Engineer: A phenylalanine followed by two serines marks a loop on our target, the ATP-binding protein of an iron ABC transporter.

The target sequence is: MADVARDHIIRVSDLTVGFGERLILDKLSLDVRKGEILGFVGPSGAGKSVLMRTIIGLMPKRSGHIEVMGIDLGSADADMRRGIERRWGILFQQGALFSSLTVRQNIQFPIREYLDVSQRLLDEITFAKLSMVGLKPEAIDLYPSELSGGMIKRVGLARALALDPEIVFLDEPTAGLDPIGAANFDDLVRTLQRTLGLTVFMVTHDLDSLYTACDRIAVLGDGKVIAVGTINDMRASQHPWLKSYFHGKRGRAAAG

The starting binder, a nanobody, is: QVQLQESGGGLVQAGSSLRLACAATGSSSFFDLIGWYRQAPGKQRGMVAIIAGGGGALYADSVKGRFTISRDNAKNTVYLQMNSLKPEDTATYYCHAEKFRFGFDGFQLYDYWGQGTQVTVSS

Backbone model:
């Protein structure tokens, strides 16, 4: 028997998630390759964030399997799960900073949950992460109420990077940003992915992000992945929703 | 409706100990961040100690080594054990909690404050 080399870091197999009698995901399968930026897109209300939330353990599945870094999360004990969770970072929708903590404290939060390190080392890591996301060191003691929406997202990304993860999950990361801010954020994500070798799973409805930041796109429809490929594969598709989404007014603008 | 109720404050002599409790009602799950802030007359409210859902704790420099924050998940209650109290610890102590919620209208961060409990430390 020969083992086949695998380059995926996340594998979702026949995943079913629902609320009562309504199925949101219905035997959905998807692989995320190590080192790629995968954009996960679909119609509004189709459950794009449900997949991400289920992978990271915020929602229960009914059936199916989720493998991350070679480990089936459904059968992992608490120590295995903790080991995986420290190797991923999450940027939640709206940034999700604790309003009562400074930028410093927000970024240090995941480090304190997993490691027992000196305040000096915490501060050094914090300044490095601020620099990585293009924020000035003077921001370190500001509270979220003192930040612009773009700064909030960048602090959230710095927090997601705090433990030097291998995977970063981004939940609608450009939502609420103006077009220039969104483009700058997409460029930042691509730069970090290339420089650090990150795998990025991005839930988005932003066509510009798909064109500028994503290596592959996976499209959600009827509770399943209905297409996976490059932006060119999506634009060549005969699927009615894909034609409407990628060739409509917004799709043409994003291609320019 | 989430409510935070502080208890355990009072008047004590310097060097004494007190244990504050913050009981939470109206929430079916633990807060992502919960802890204690204090405000002395004429001063700004400042962080004393906070604890995360995963157990990580953060303390103000002025209380490190003297105060210990802990939580009881079964009772949905957070405690602040205050040892070696000093007159400068005199303040109104407030419980504060933050919770991320995934709702119909998306992801939201909610925060809650208690009404406060007085701690007075006499020399």
């Amino acid at each position: 028997m020969a083992d086949v080399a695998r380059d995926h870091i996340i594998r979702v197999s026949d995943l079913t998630v629902g609320f009562g009698e309504r199925l949101i995901l219905d035997k959905l399968s998807l692989d995320v390759r190590k080192g790629e930026i995968l954009g996960f897109v679909g119609p509004s209300g189709a459950g794009k964030s449900v997949l991400m939330r289920t992978i990271i353990g915020l929602m229960p599945k009914r059936s199916g399997h989720i493998e991350v870094m070679g480990i089936d999360l459904g059968s992992a004990d608490a120590d295995m799960r903790r080991g995986i969770e420290r190797r991923w970072g999450i940027l939640f929708q709206q940034g999700a900073l604790f309003s009562s903590l400074t930028v410093r404290q927000n970024i240090q939060f995941p480090i304190r949950e997993y490691l027992d390190v000196s305040q000096r080392l915490l501060d050094e890591i914090t300044f490095a992460k601020l620099s990585m996301v293009g924020l000035k060191p003077e921001a370190i003691d500001l509270y979220p109420s003192e930040l612009s929406g773009g700064m909030i997202k960048r602090v959230g990304l710095a927090r997601a990077l705090a433990l030097d993860p291998e995977i970063v999950f981004l939940d609608e990361p450009t939502a609420g940003l103006d077009p220039i801010g969104a483009a700058n954020f997409d460029d930042l994500v691509r730069t970090l992915q290339r420089t650090l070798g990150l795998t990025v799973f991005m839930v988005t409805h932003d066509l510009d992000s798909l064109y500028t930041a994503c290596d592959r796109i996976a499209v959600l429809g009827d509770g399943k992945v209905i297409a996976v490929g490059t932006i060119n594969d999506m634009r060549a598709s005969q699927h009615p929703w894909l034609k409407s989404y990628f060739h409509g007014k917004r799709g043409r603008a994003a291609a320019g | 409706q989430v409510q935070l109720q502080e208890s355990g404050g009072g008047l004590v002599q310097a060097g004494s100990s007190l244990r504050l409790a913050c009981a939470a009602t109206g929430s079916s799950s633990f807060f992502d961040l919960i802890g204690w802030y204090r405000q002395a007359p004429g001063k700004q409210r400042g962080m004393v100690a906070i604890i995360a859902g995963g157990g990580g704790a953060l303390y103000a420099d002025s209380v490190k080594g003297r105060f210990t924050i802990s939580r009881d998940n079964a009772k949905n209650t957070v405690y602040l054990q205050m040892n070696s109290l000093k007159p400068e610890d005199t303040a109104t102590y407030y419980c504060h909690a933050e919770k991320f919620r995934f709702g119909f209208d998306g992801f939201q961060l909610y925060d809650y404050w208690g009404q406060g409990t007085q701690v007075t430390v006499s020399s």

Analyst: That is target F98, with numbering sequential along each chain rather than by an antibody scheme. All structures and binding effects here are computed; none is measured.

Engineer: Binder E98, in CDR3, rests against target F98 and hydrogen-bonds to the backbone and side chains of target S99 and S100. How does the E98N mutant rank against its parent, the starting design?

Analyst: Far below it in predicted binding, with no reliable pose. Asparagine is shorter and uncharged, so it probably cannot reproduce the carboxylate's hold on the serine loop.

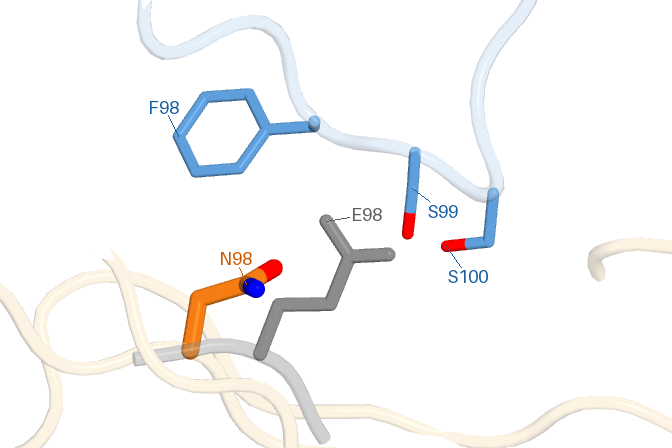
E98N beside target F98, S99 and S100, with the old side chain gray, the new one orange and target residues blue. Only one of the repeated predictions is pictured each time, with dashes for its possible hydrogen bonds; the text goes by what most predictions agree on, which may be fewer bonds.

Engineer: Binder G106, also in CDR3, just grazes target Q93. What happens with G106A?

Analyst: Predicted binding improves, and this becomes the parent. The A106 backbone hydrogen-bonds to target R53, while binder F104 settles against target G45, G47 and V50. Alanine restricts the backbone more than glycine, which may steady the loop.

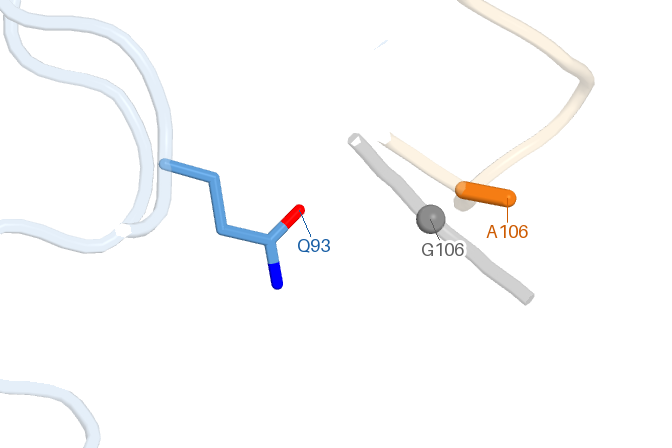
G106A with target Q93.

Engineer: Binder F102, in CDR3, lies against target R53, L58 and F92. Is F102L deleterious?

Analyst: Yes, severely so in the prediction, and no trustworthy pose emerges. Leucine keeps the hydrophobic character, so this spot probably needs the ring's size or flat face.

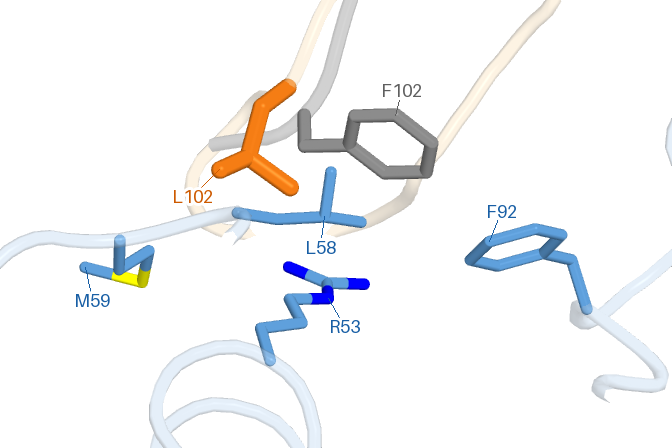
F102L with target R53, L58, M59 and F92.

Engineer: Binder G54, in CDR2, brushes target E113, and binder F100, in CDR3, sits on target A96 and F98. How does binding shift with G54D plus F100Y?

Analyst: It shifts far downward in the model, leaving the pose uncertain. Aspartate could repel target E113, or the tyrosine hydroxyl could fit poorly in a nonpolar patch. This mutant cannot separate those explanations.

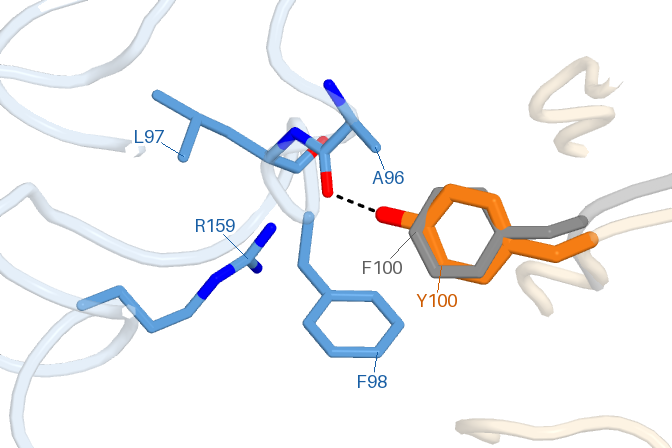
F100Y with target A96, L97, F98 and R159.

Engineer: Binder A57, in CDR2, has no lasting contact with the target. Should I expect A57I to boost binding?

Analyst: No, expect essentially no change, so the parent stays. Isoleucine finds no steady partner either, which likely leaves its extra bulk unused. Elsewhere, binder F104 loses touch with target V50.

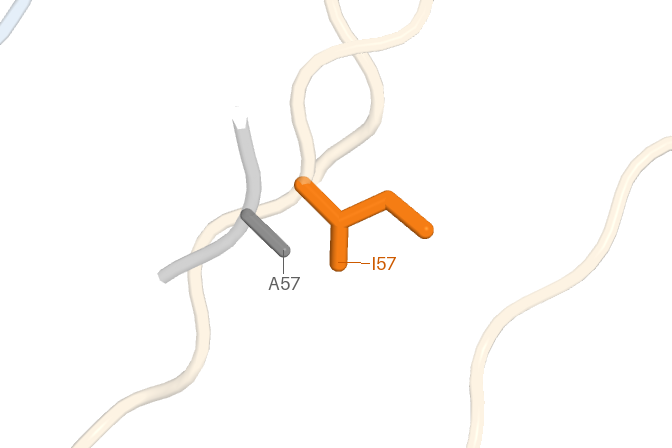
A57I, with no target residue near enough to draw.

Engineer: Binder F107, in CDR3, leans on target A96. Where does F107T rank?

Analyst: Above the parent in predicted binding, so it is carried forward. T107 hydrogen-bonds to target R53 and rests against target Q93, and the backbone of binder G56 gains a hydrogen bond to target E113. A small hydroxyl side chain seems to suit these polar neighbors better than a ring does.

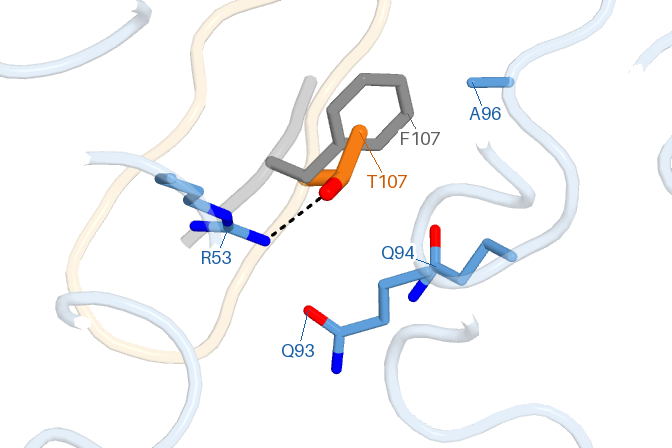
F107T with target R53, Q93, Q94 and A96.

Engineer: Binder F104, in CDR3, now touches target F19, I24 and V50. What happens if we go with F104Y?

Analyst: Predicted binding is roughly unchanged, and we keep phenylalanine. Tyrosine meets the same residues, and its hydroxyl apparently adds nothing. Binder I50 and L58 lose contact with target L101 and R112, respectively, at no evident cost.

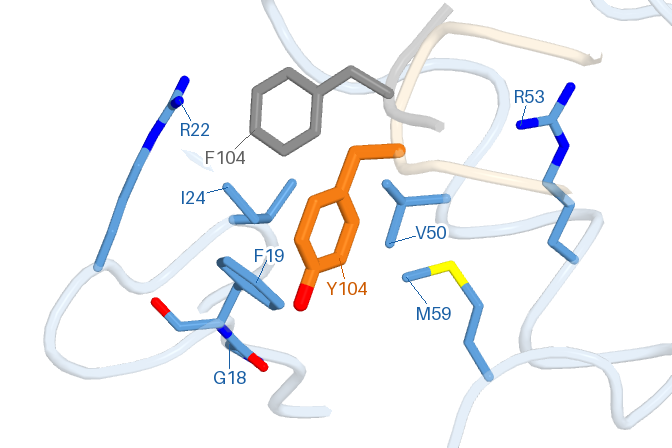
F104Y with target residues including F19, I24 and V50.

Engineer: Binder L33, in CDR1, nestles against target F98, L101 and F109, while binder G54 skims target R82 and E113. Is L33F with G54R deleterious?

Analyst: No, the pair is predicted to be highly advantageous and gives the new parent. F33 keeps leucine's partners and may fill that hydrophobic patch more fully. R54 forms a salt bridge with target E85, lies against target E113 and Y114, and hydrogen-bonds to Y114, despite the like charge of target R82 nearby.

Binder H96 and T107 gain hydrogen bonds to target S100 and Q93, respectively, while binder Y37 loses its bond to the S100 side chain and binder G56 its bond to E113. Neither replacement can take the credit alone.

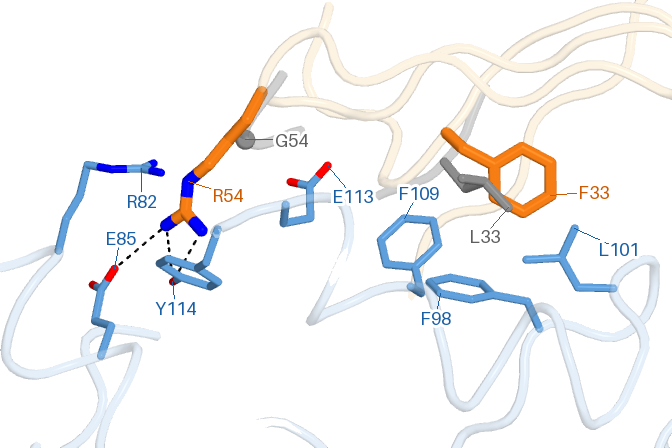
L33F and G54R with target R82, E85, F98, L101, F109, E113 and Y114.

Engineer: Binder R54 now engages target E85, E113 and Y114, close to R82. How does binding shift with R54Y?

Analyst: Steeply downward, by prediction, with no dependable pose. Tyrosine removes the positive charge beside the target's glutamates. Since glycine was tolerated here earlier, a rigid ring that fits poorly may also contribute.

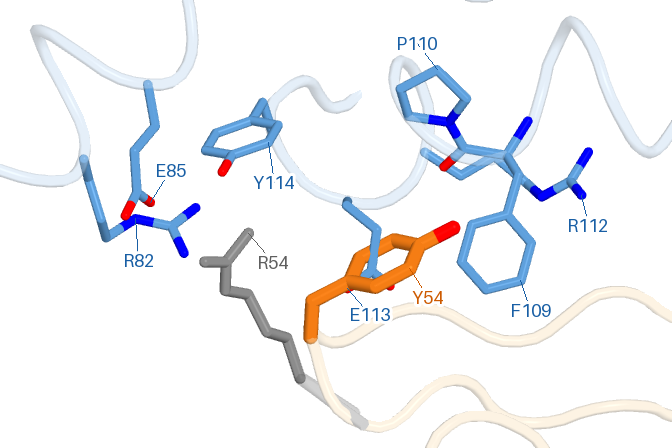
R54Y laid onto the parent's pose, with target residues including R82, E85, E113 and Y114.

Engineer: Binder E98 still touches target F98 and hydrogen-bonds to target S99 and S100. Should I expect a boost from E98V?

Analyst: No, expect a large decline, and the pose cannot be placed with confidence. Valine's side chain makes no hydrogen bonds. Together with asparagine, this suggests that the serine loop needs glutamate's reach, its charge, or both.

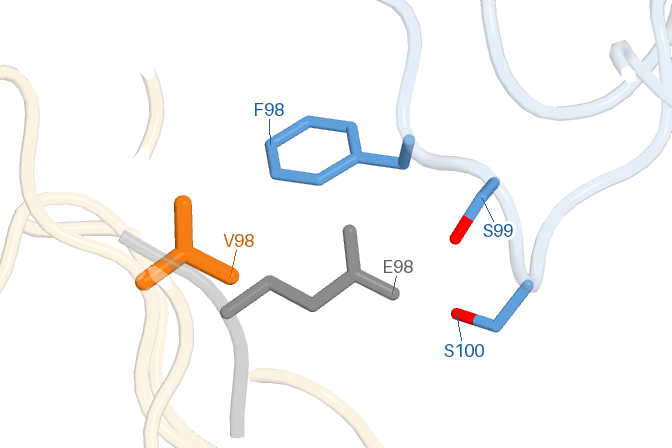
E98V with target F98, S99 and S100.

Engineer: In CDR3, binder D105 and A106 hydrogen-bond through their backbones to target Q93 and R53, respectively. How does D105Y with A106G rank?

Analyst: Below the parent in predicted binding. Both bonds disappear: Y105 only grazes target R22, and G106 only grazes target R53 and Q93. Binder F102 also leaves target R53, and binder F104 leaves target G45 and G47. Restoring glycine plausibly undoes the earlier gain at 106, though tyrosine may share the blame.

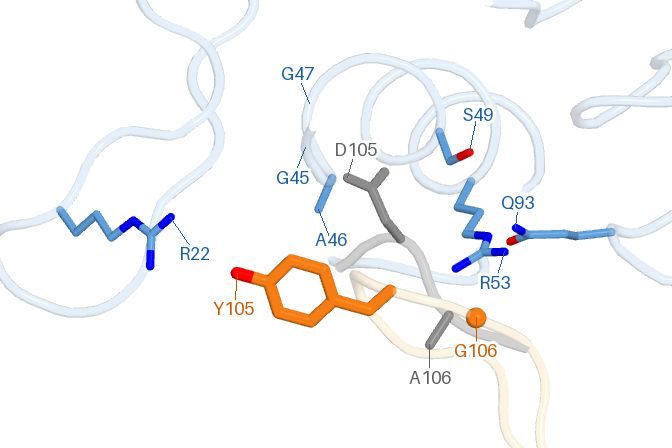
D105Y and A106G with target residues including R22, G45, G47, R53 and Q93.

Engineer: Binder A52, in CDR2, touches target F109, and binder A106 has its backbone bond to target R53. What happens with A52L plus A106T?

Analyst: Modelled binding improves, and both replacements enter the parent. L52 keeps target F109 and extends to target R112 and E113, while T106 preserves the backbone bond. Broader packing by leucine is a plausible cause, but it is not isolated. Binder R54 loses its salt bridge to target E85, so that bridge appears dispensable.

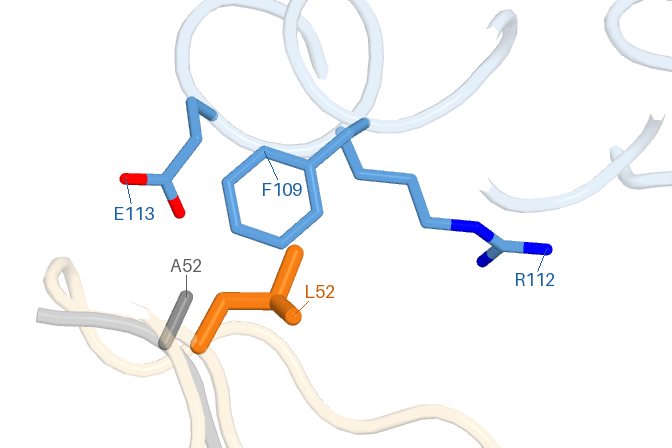
A52L with target F109, R112 and E113.

Engineer: Binder F100 covers target A96, L97 and F98. Is F100L deleterious?

Analyst: No, it is predicted to be neutral, and the parent stays. Leucine keeps target A96 and F98 but loses L97, while binder L109 picks up target F98. Nonpolar bulk seems sufficient here, unlike at binder position 102.

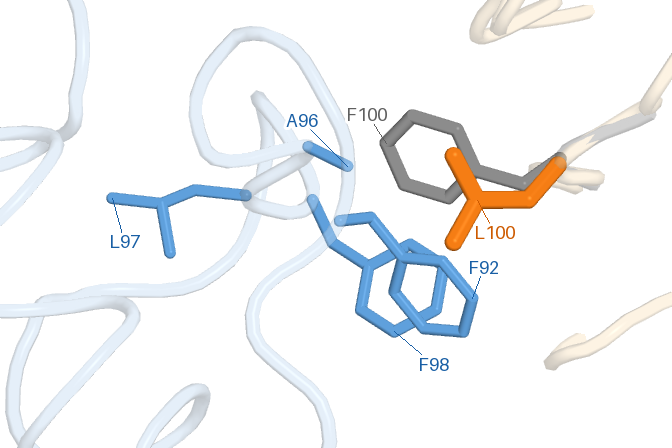
F100L with target F92, A96, L97 and F98.

Engineer: Binder F33 sits against target F98, L101 and F109, and binder F104 against target I24, G45, G47 and V50. How does binding shift with F33P and F104W?

Analyst: The prediction shifts far downward. P33 loses target F109, and W104 trades target G45 and G47 for F19 and R22. Binder Y37 lets go of target S100, and binder L52 exchanges target E113 for L101. New contacts, including a salt bridge from binder R54 to target E113, do not compensate. Proline may distort CDR1 and underfill the patch, but tryptophan's bulk could also be responsible.

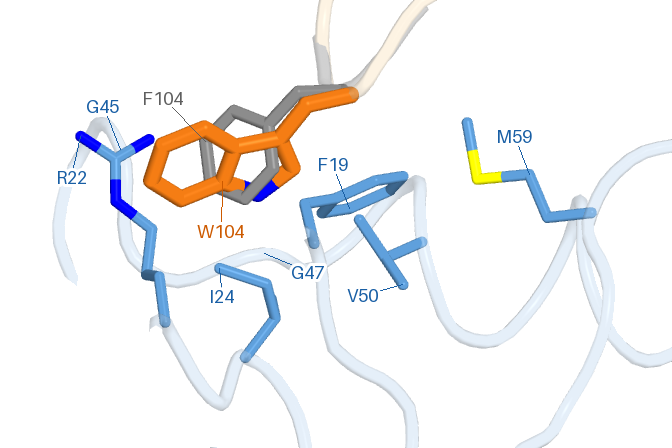
F104W with target residues including F19, R22, I24, G45, G47 and V50.

Engineer: The parent's F104 still rests on target I24, G45, G47 and V50, and its D105 backbone bonds to target Q93. Should I expect F104T with D105G to boost binding?

Analyst: No, expect about the same, so neither is kept. T104 touches target F19 and V50, G105 retains the backbone bond, and binder R54 regains its salt bridge to target E85. In this combination, neither the ring nor the aspartate side chain appears essential.

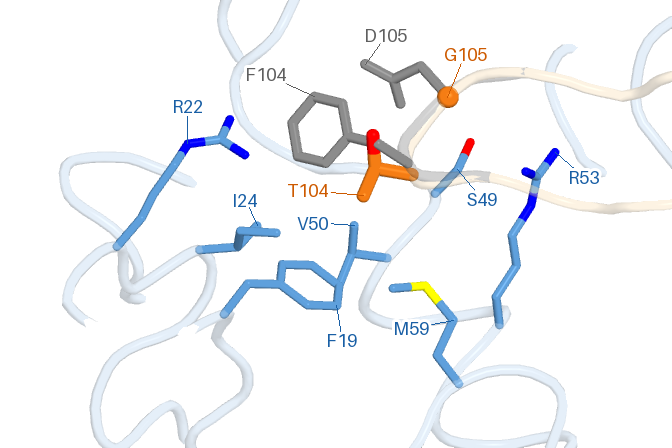
F104T and D105G with target residues including F19, I24, V50 and R53.

Engineer: Which design is best overall?

Analyst: The one carrying L33F, A52L, G54R, G106T and F107T relative to the start. Its predicted binding is far better, and its modelled interface is confident.

Its sequence is: QVQLQESGGGLVQAGSSLRLACAATGSSSFFDFIGWYRQAPGKQRGMVAIILGRGGALYADSVKGRFTISRDNAKNTVYLQMNSLKPEDTATYYCHAEKFRFGFDTTQLYDYWGQGTQVTVSS

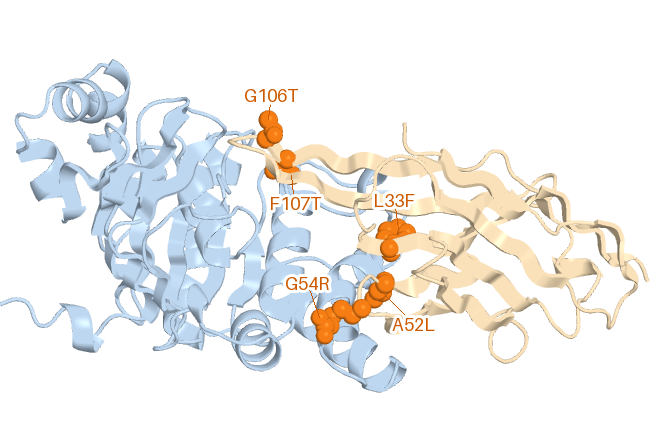
The final complex, with the target pale blue, the binder pale orange and side chains that differ from the start as orange spheres.

Engineer: What does this target want from a binder?

Analyst: The predictions favor glutamate at binder 98 for target S99 and S100, supported by binder Y37 and H96, and phenylalanine at binder 102 against target R53, L58 and F92. Around target F98 and F109, they favor hydrophobic side chains: phenylalanine at binder 33, leucine at 52, and either at 100. Arginine suits binder 54 near target E113, although the gains at 33, 52 and 54 all come from paired replacements.

Target R53 and Q93 call for hydrogen bonds, supplied by the backbone of binder 105 and 106 and by threonine at 107, with alanine or threonine preferred to glycine at 106. Binder 57, 104 and 105 tolerate some variation.

The predictions argue against asparagine or valine at binder 98, leucine at 102 and tyrosine at 54. They also disfavor G54D with F100Y, D105Y with A106G, and F33P with F104W, without settling which member of each pair is responsible.